# Mutating an antibody Fv against a DUF3775 domain-containing protein from Nostoc

Target sequence: MDYVQLIEPIIEFLIERQTSNTPINTLSEYINNLSSGETVEAIALMVLGRGDSGRQPSDFLELVKEAQGVERHYLVEKSLLAKYLRSGLEKLNLH

Starting Fv: VH: EVQLQESGAELMKPGASVKISCKATGYSIDGGITEWIKQRPGHSLEWIGEIDANDGEAYYNEKVKGKVTFTADASSNTAYMQLSSLTSEDSAVYYCAREEFSGLYWGQGTTLTVSS VL: DIELTQSPATLSVTPGDSVSLSCRASQSVDKILHWYQQKSHESPRLLIKYGDILESGIPSRFSGSGSGTDFTLSINSVETEDFGVYFCQQRGGFPHTFGGGTKLDIK

Predicted starting complex, target first:
């Protein structure tokens, strides 16, 4: 999985939203077109970056398993999504 | 087994400041987000904002700008919300909430009464 | 801010009736709309997430539908424990906002 290719468009949409009043529909449209595998890994990256319950990079495969069946819009509702996705990539040494 | 215990009811005078606490058990607050929600009597719920306890970064509803400050103390596993320059409009029940990956947990609410 | 308009404001029914509660958003929230029940002196209880996903532990007589701007919470055969106030919440835009609520009363 090319995590930078997966995450880059999400981060671009979120940078645009920082100017306020950015419509939700463009990010939601991108998220709606992800495969289930891409969705699960994006959610796992976000949770790793956020550090829920002290999660470490070695927990990433477990996070991917836990993200199975999670509603894909979970990503869209996070106010700090870009921060967490970047942190997740950094923790996995993918930048 | 995740629980959020909020501080007890507060009776305050206009112009004062108050600090409401939200103590977590069953998880560490520095690994996630604590949200704060206001409910005035007979009114709907109002999202006040959230704090990432890991680095103290907070996001506030614009409507509460300058009124509210969030903090968190990992050593006591407690999040705080301070309200300043209290008015009667601040009289409400205040909830803390924690979103985990698989669930949403609410405190029992703290009733704040501001009376002249 | 994204405004959520709930209707009706109050709904009086007899146990056993089926009801539908409306939530309309001022702009699209996609599927990122959640429904809560709040009884007197209690914290809100999540019922439906993302428009139509039933939360674990919630009775199957509750269901949700809708996407975009128009959402519905349905209760099939209302029971006495269902009386209270129902709120919708959007988390698709910031700030997150709630509707004004629908009070479900016994007739």
């Amino acid at each position: 999985m090319d995590y930078v290719q997966l995450i880059e468009p999400i981060i671009e949409f979120l940078i645009e939203r920082q100017t306020s009043n950015t419509p939700i529909n463009t990010l939601s449209e991108y998220i709606n077109n992800l495969s289930s595998g891409e969705t699960v890994e994006a959610i796992a990256l976000m949770v790793l970056g956020r550090g829920d319950s002290g999660r470490q990079p070695s927990d990433f495969l477990e996070l991917v398993k836990e993200a199975q069946g999670v509603e894909r819009h979970y990503l869209v509702e996070k106010s700090l999504l870009a921060k967490y996705l970047r942190s997740g990539l950094e923790k996995l040494n993918l930048h | 087994e995740v629980q959020l215990q909020e501080s007890g009811a507060e009776l305050m005078k206009p112009g004062a400041s108050v600090k409401i606490s939200c103590k977590a058990t069953g998880y560490s607050i520095d690994g996630g987000i604590t949200e704060w929600i206001k409910q005035r009597p007979g009114h709907s719920l109002e999202w006040i904002g959230e704090i990432d306890a890991n680095d103290g970064e907070a996001y506030y509803n614009e409507k509460v700008k300058g009124k509210v400050t969030f903090t968190a103390d990992a050593s006591s596993n407690t999040a705080y919300m301070q309200l300043s320059s209290l008015t009667s409009e601040d009289s409400a029940v205040y909830y803390c909430a924690r979103e985990e990956f698989s669930g949403l947990y609410w405190g029992q609410g703290t009733t704040l009464t501001v009376s002249s | 801010d994204i405004e959520l308009t709930q209707s009706p404001a109050t709904l009086s029914v007899t146990p056993g009736d089926s009801v539908s509660l409306s939530c309309r958003a001022s702009q699209s929230v996609d599927k990122i709309l959640h429904w809560y029940q709040q009884k007197s002196h209690e914290s809100p209880r999540l019922l439906i997430k993302y428009g139509d996903i039933l939360e674990s532990g919630i009775p199957s007589r509750f269901s949700g539908s809708g996407s975009g701007t128009d959402f519905t919470l349905s209760i099939n055969s209302v029971e006495t424990e269902d009386f209270g106030v129902y709120f919708c919440q959007q988390r698709g835009g910031f700030p997150h906002t709630f509707g004004g609520g629908t009070k479900l009363d016994i007739k």

The site spans helical residues, including I43, V47, R50, H73, Y74, E77 and K83, and loop residues, including K78, S79 and L80. Initially, VH F101 lies in a largely hydrophobic patch, acidic CDR-H2 residues face K83, and VL surrounds H73 and E77. Antibody residues are marked VH or VL and numbered sequentially along each chain; unmarked residues belong to the target. Every structure and outcome here is computed, and nothing is measured.

## 1. VL I53->N/R91->F

The calculation disfavors this pair relative to the starting design. VL F91 still rests against E77 but cannot form the arginine's salt bridge, and VL N53 only grazes E71, where isoleucine packs. Leaving the E77 carboxylate without its counter-charge is a plausible cost.

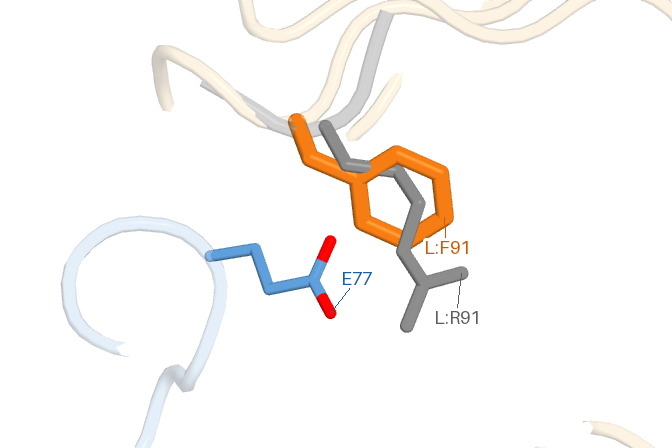
VL R91->F beside E77, with the old side chain gray, the new one orange and target residues blue. These views use one predicted model apiece and draw its polar contacts as dashes; some don't hold up in repeat predictions, and the text doesn't count them.

## 2. VH D52->E/F101->Y and VL Y50->R

This step is strongly disfavored, and the variant has no reliable pose. In the running best, VH D52 engages K83 and Y84, VH F101 contacts I43, V47, E66, A67, V70 and Y74, and VL Y50 hydrogen-bonds to E77. An added hydroxyl may suit the hydrophobic patch poorly, but any of these mutations could be responsible.

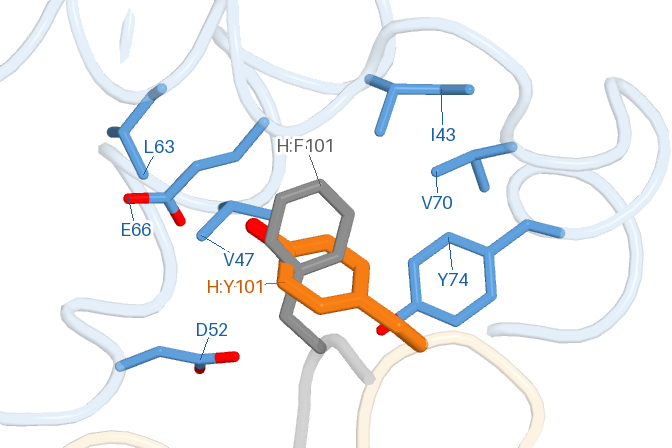
VH F101->Y near I43, V47, V70 and Y74, superimposed on the earlier pose.

## 3. VL R91->K/G92->Y

The calculation is indifferent, so the starting design stays. VL K91 loses the salt bridge to E77 despite keeping its charge. VL Y92 packs against P23 and S28 and hydrogen-bonds to N25, where glycine offers almost nothing. Gain and loss may cancel.

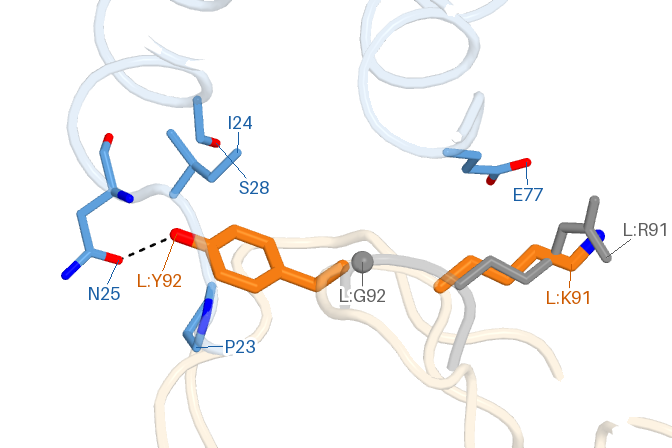
VL G92->Y and VL R91->K with P23, N25, S28 and E77.

## 4. VH I33->P/E50->D and VL I32->V

These mutations are favored and become the running best. VH P33 packs against R50, which isoleucine only brushes, and the shorter VH D50 preserves the hydrogen bond to S79. VL V32 keeps H73 and V76 and adds E77. Compact side chains may let the surfaces settle closer, although their separate contributions are unknown.

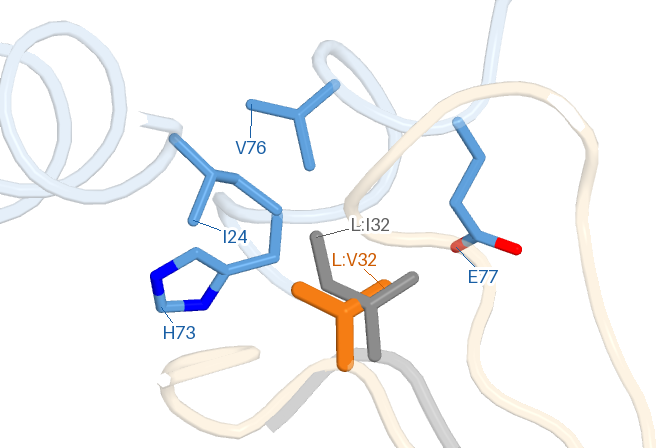
VL I32->V beside H73, V76 and E77.

## 5. VL G92->Y/F94->L/H96->R

This combination is disfavored by the calculation. VL Y92 reaches I24, N25, S28 and V76, but the backbone hydrogen bond to R17 disappears. VL L94 retains only S79 from the E77–S79 stretch that phenylalanine covers, while VL R96 preserves histidine's bond to the E77 backbone. VH also loses contacts with R50 and S79, suggesting that the disturbance spreads.

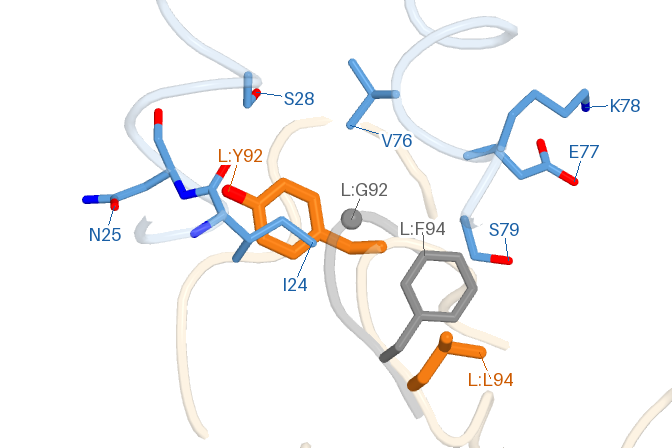
VL G92->Y and VL F94->L with I24, N25, V76 and E77–S79.

## 6. VL S28->W/F94->W

The running best is favored over this variant. VL W28 gains packing against N25 and S28, and VL W94 covers the same stretch as phenylalanine. However, VL V32 loses its contact with E77, and VL H96 its bond to that residue's backbone. The added bulk may displace these neighbors.

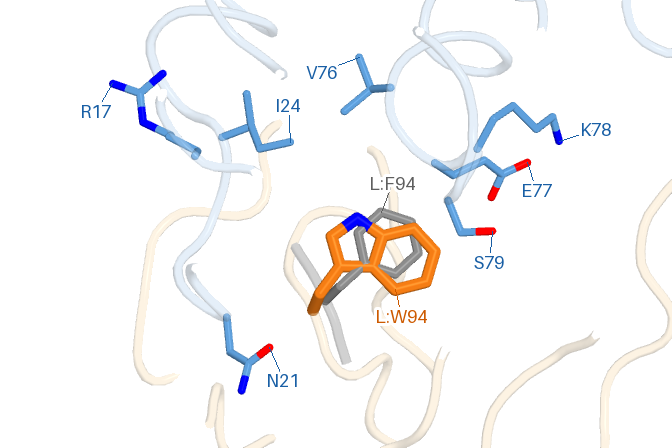
VL F94->W beside E77, K78 and S79.

## 7. VH E99->I and VL V32->Y/Y50->E

The calculation strongly disfavors these mutations and yields no dependable pose. Isoleucine cannot reproduce the salt bridge from VH E99 to K78. Chemistry also suggests that VL Y32 would crowd H73 and V76, and that VL E50 would be repelled by E71 and E77, where tyrosine packs.

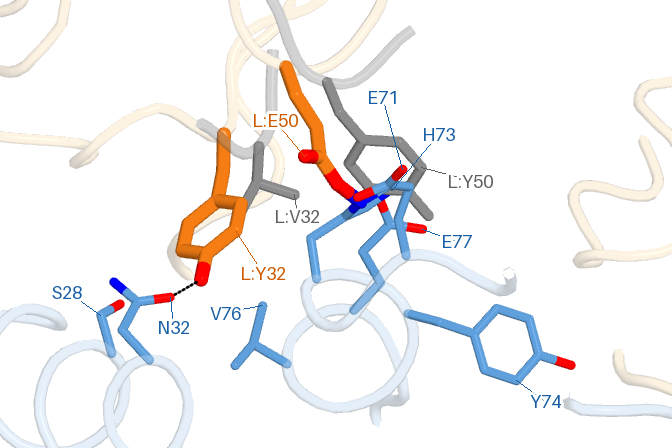
VL Y50->E and VL V32->Y near E71, H73, V76 and E77.

## 8. VH E57->D and VL F94->L

Both mutations are conservative, yet together they are disfavored. VH D57 holds the salt bridge to K83 but no longer reaches L80. VL L94 again gives up E77 and K78. Reach and shape therefore appear to matter, even when charge and hydrophobicity are preserved.

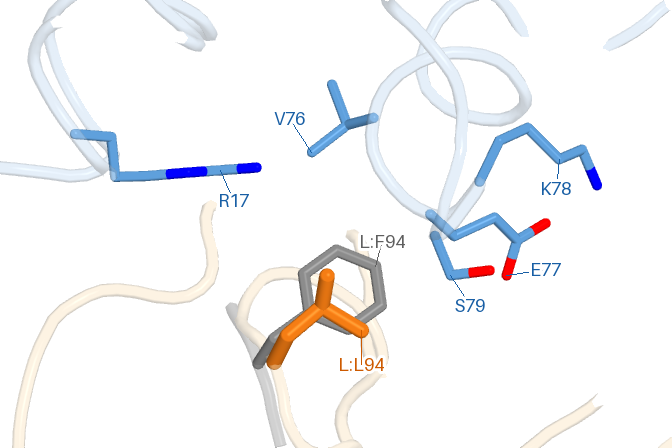
VL F94->L next to E77, K78 and S79.

## 9. VH N54->S/F101->N

This step is disfavored. VH N101 hydrogen-bonds to Y74 but surrenders all of phenylalanine's packing, and VH S54 loses asparagine's bond to the R50 backbone. A small polar group is probably a poor substitute for a ring among I43, V47, A67 and V70.

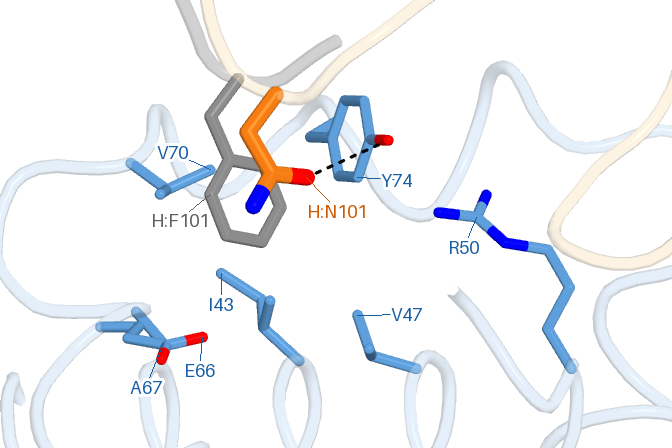
VH F101->N with I43, V47, A67, V70 and Y74.

## 10. VH Y59->N and VL D30->Y

The calculation favors the running best over this pair. VH N59 trades packing against S79 for a hydrogen bond. VL Y30 adds contacts with N25 and E29 but forfeits aspartate's hydrogen bonds to N32 and H73, which may be worth more. Around R50, VH P33 and VH N54 lose contacts while VH E99 gains a salt bridge.

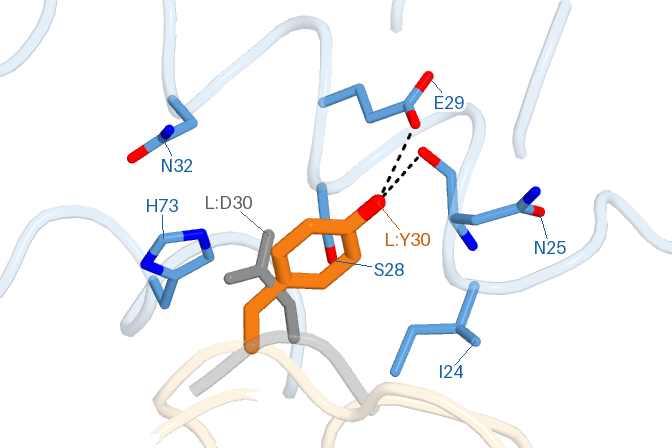
VL D30->Y among N25, S28, E29, N32 and H73.

## 11. VH E57->T and VL H96->F

The variant is disfavored by the calculation. Short and neutral, VH T57 loses the K83 salt bridge and hardly reaches L80. VL F96 rests against E77 but cannot hydrogen-bond to its backbone as histidine does. These polar losses probably outweigh new VH contacts with Y74 and Y84.

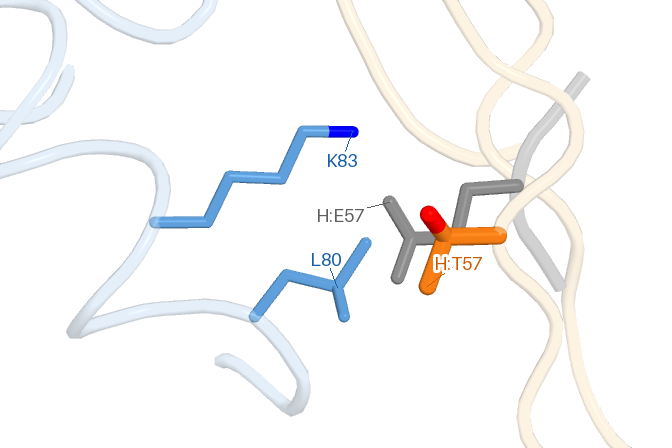
VH E57->T beside L80 and K83.

## 12. VH D30->V and VL Y50->I

These mutations are heavily disfavored. VL I50 still meets E71 and H73 but loses tyrosine's packing and hydrogen bond with E77, and VL H96 releases the E77 backbone. VH D30 makes only marginal contact and valine makes no steady one, so the losses at E77 are the likelier cause.

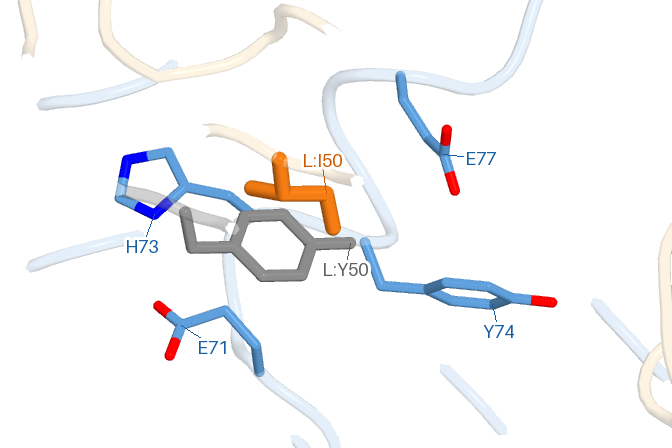
VL Y50->I with E71, H73, Y74 and E77.

## 13. VL V32->R/R91->N

The calculation disfavors this pair by a wide margin, with no trustworthy pose. Neutral asparagine cannot replace the salt bridge from VL R91 to E77. A long arginine at VL 32 may also fit poorly against H73 and V76, where valine is accommodated.

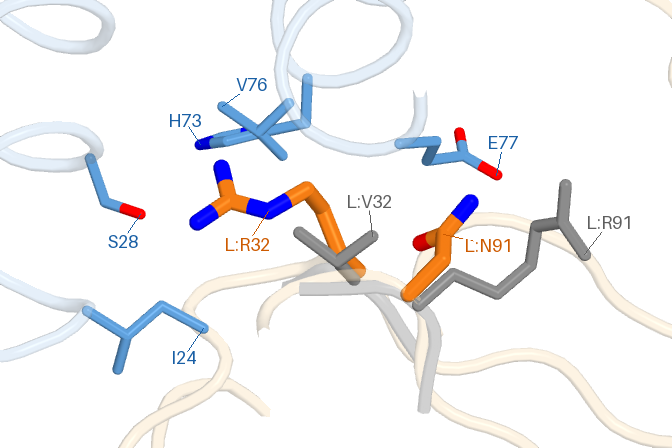
VL V32->R and VL R91->N near H73, V76 and E77, superimposed on the earlier pose.

## 14. VH I29->S and VL G92->F

Favored by the calculation, this variant becomes the running best. VL F92 packs against P23 and V76 while keeping the backbone bond to R17. VH S29 forms a backbone hydrogen bond to R55, where isoleucine has no steady contact. Neighboring VH D30 gains a salt bridge to R50 and a hydrogen bond to Y74, suggesting that CDR-H1 shifts. Either mutation may drive the gain, which comes despite VH D52 approaching the target's like-charged D52.

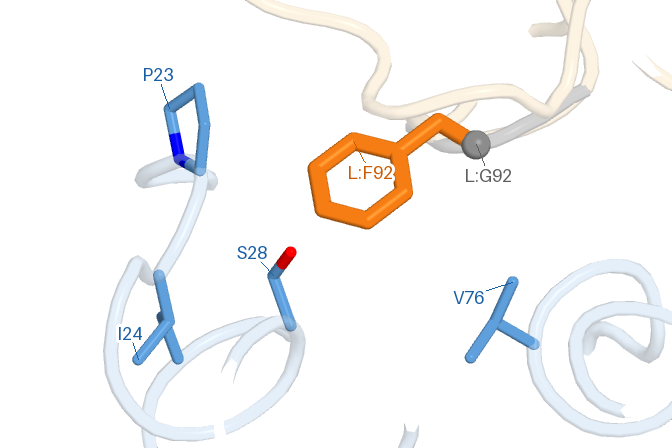
VL G92->F with P23, I24, S28 and V76.

## 15. VH S28->G/N54->K and VL F94->L

This step is strongly disfavored. VH K54 keeps the bond to the R50 backbone but loses that to the target's D52, and VL L94 gives up R17 and K78. VH 28 has little contact as either serine or glycine, yet the neighboring CDR-H1 links to R55, R50 and Y74 vanish, probably adding to the cost.

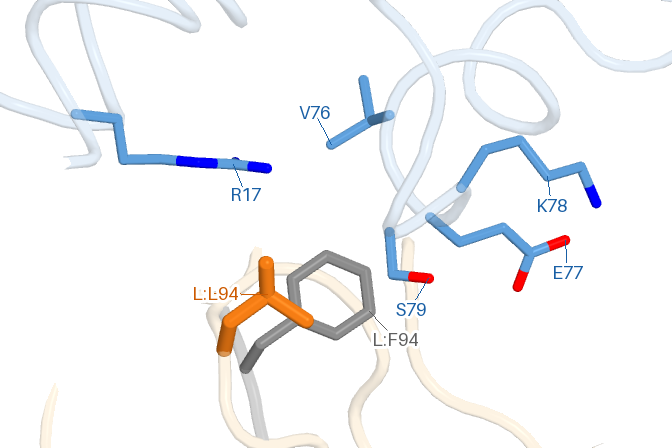
VL F94->L near R17, K78 and S79.

## 16. VH S28->G and VL H96->R

The pair is disfavored by the calculation. VL R96 preserves the bond to the E77 backbone, and VH D52 regains its salt bridge to K83, but the same CDR-H1 links disappear. Because steps 15 and 16 share VH G28, glycine's flexibility may unsettle this loop, although neither step isolates it.

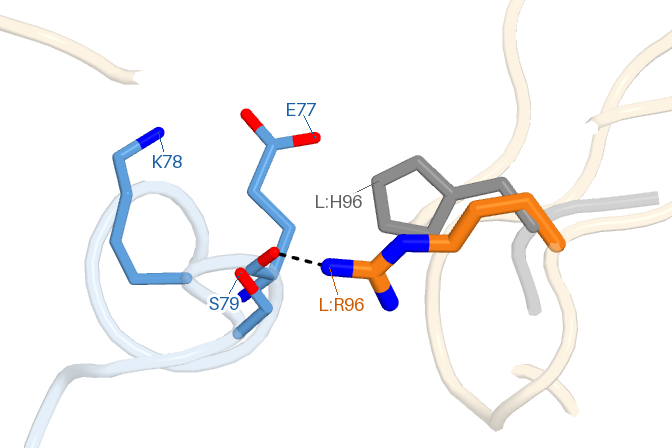
VL H96->R beside E77, K78 and S79.

## The resulting design and its interface

The best design is that of step 14, carrying VH I29->S/I33->P/E50->D and VL I32->V/G92->F. The calculation strongly favors it over the start, with moderate confidence in the modelled interface.

Final Fv: VH: EVQLQESGAELMKPGASVKISCKATGYSSDGGPTEWIKQRPGHSLEWIGDIDANDGEAYYNEKVKGKVTFTADASSNTAYMQLSSLTSEDSAVYYCAREEFSGLYWGQGTTLTVSS VL: DIELTQSPATLSVTPGDSVSLSCRASQSVDKVLHWYQQKSHESPRLLIKYGDILESGIPSRFSGSGSGTDFTLSINSVETEDFGVYFCQQRFGFPHTFGGGTKLDIK

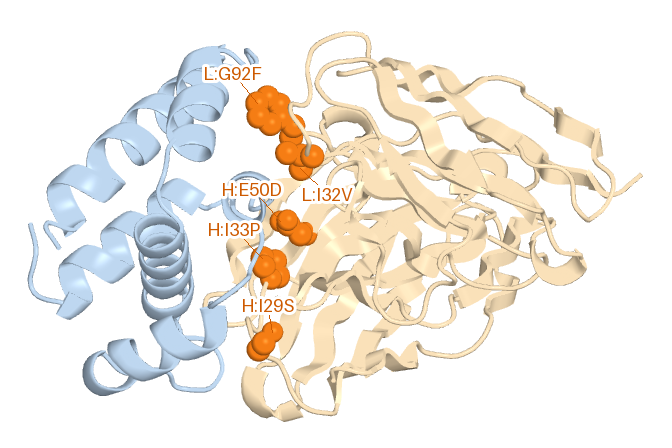
The final complex, with the target pale blue, the Fv pale orange and side chains that differ from the start as orange spheres.

Because every step combines mutations, preferences at single positions remain inferences. The predictions favor surrounding E77 with hydrogen-bonding partners at VL Y50, H34 and H96 and a positive charge at VL R91. They favor phenylalanine at VH 101 in the hydrophobic patch, at VL 94 along K78 and S79, and at VL 92 against P23 and V76. Acidic side chains suit VH 30 opposite R50, VH 99 opposite K78, and VH 55 and 57 opposite K83, with glutamate at VH 57 also reaching L80. Aspartate at VL 30 supplies hydrogen bonds to N32 and H73, and compact residues suit VL 32 and VH 29, 33 and 50.

The predictions argue against removing the polar partners of E77, adding bulk at VL 32, making VH 101 polar, replacing VL F94 with leucine or tryptophan, and placing glycine at VH 28.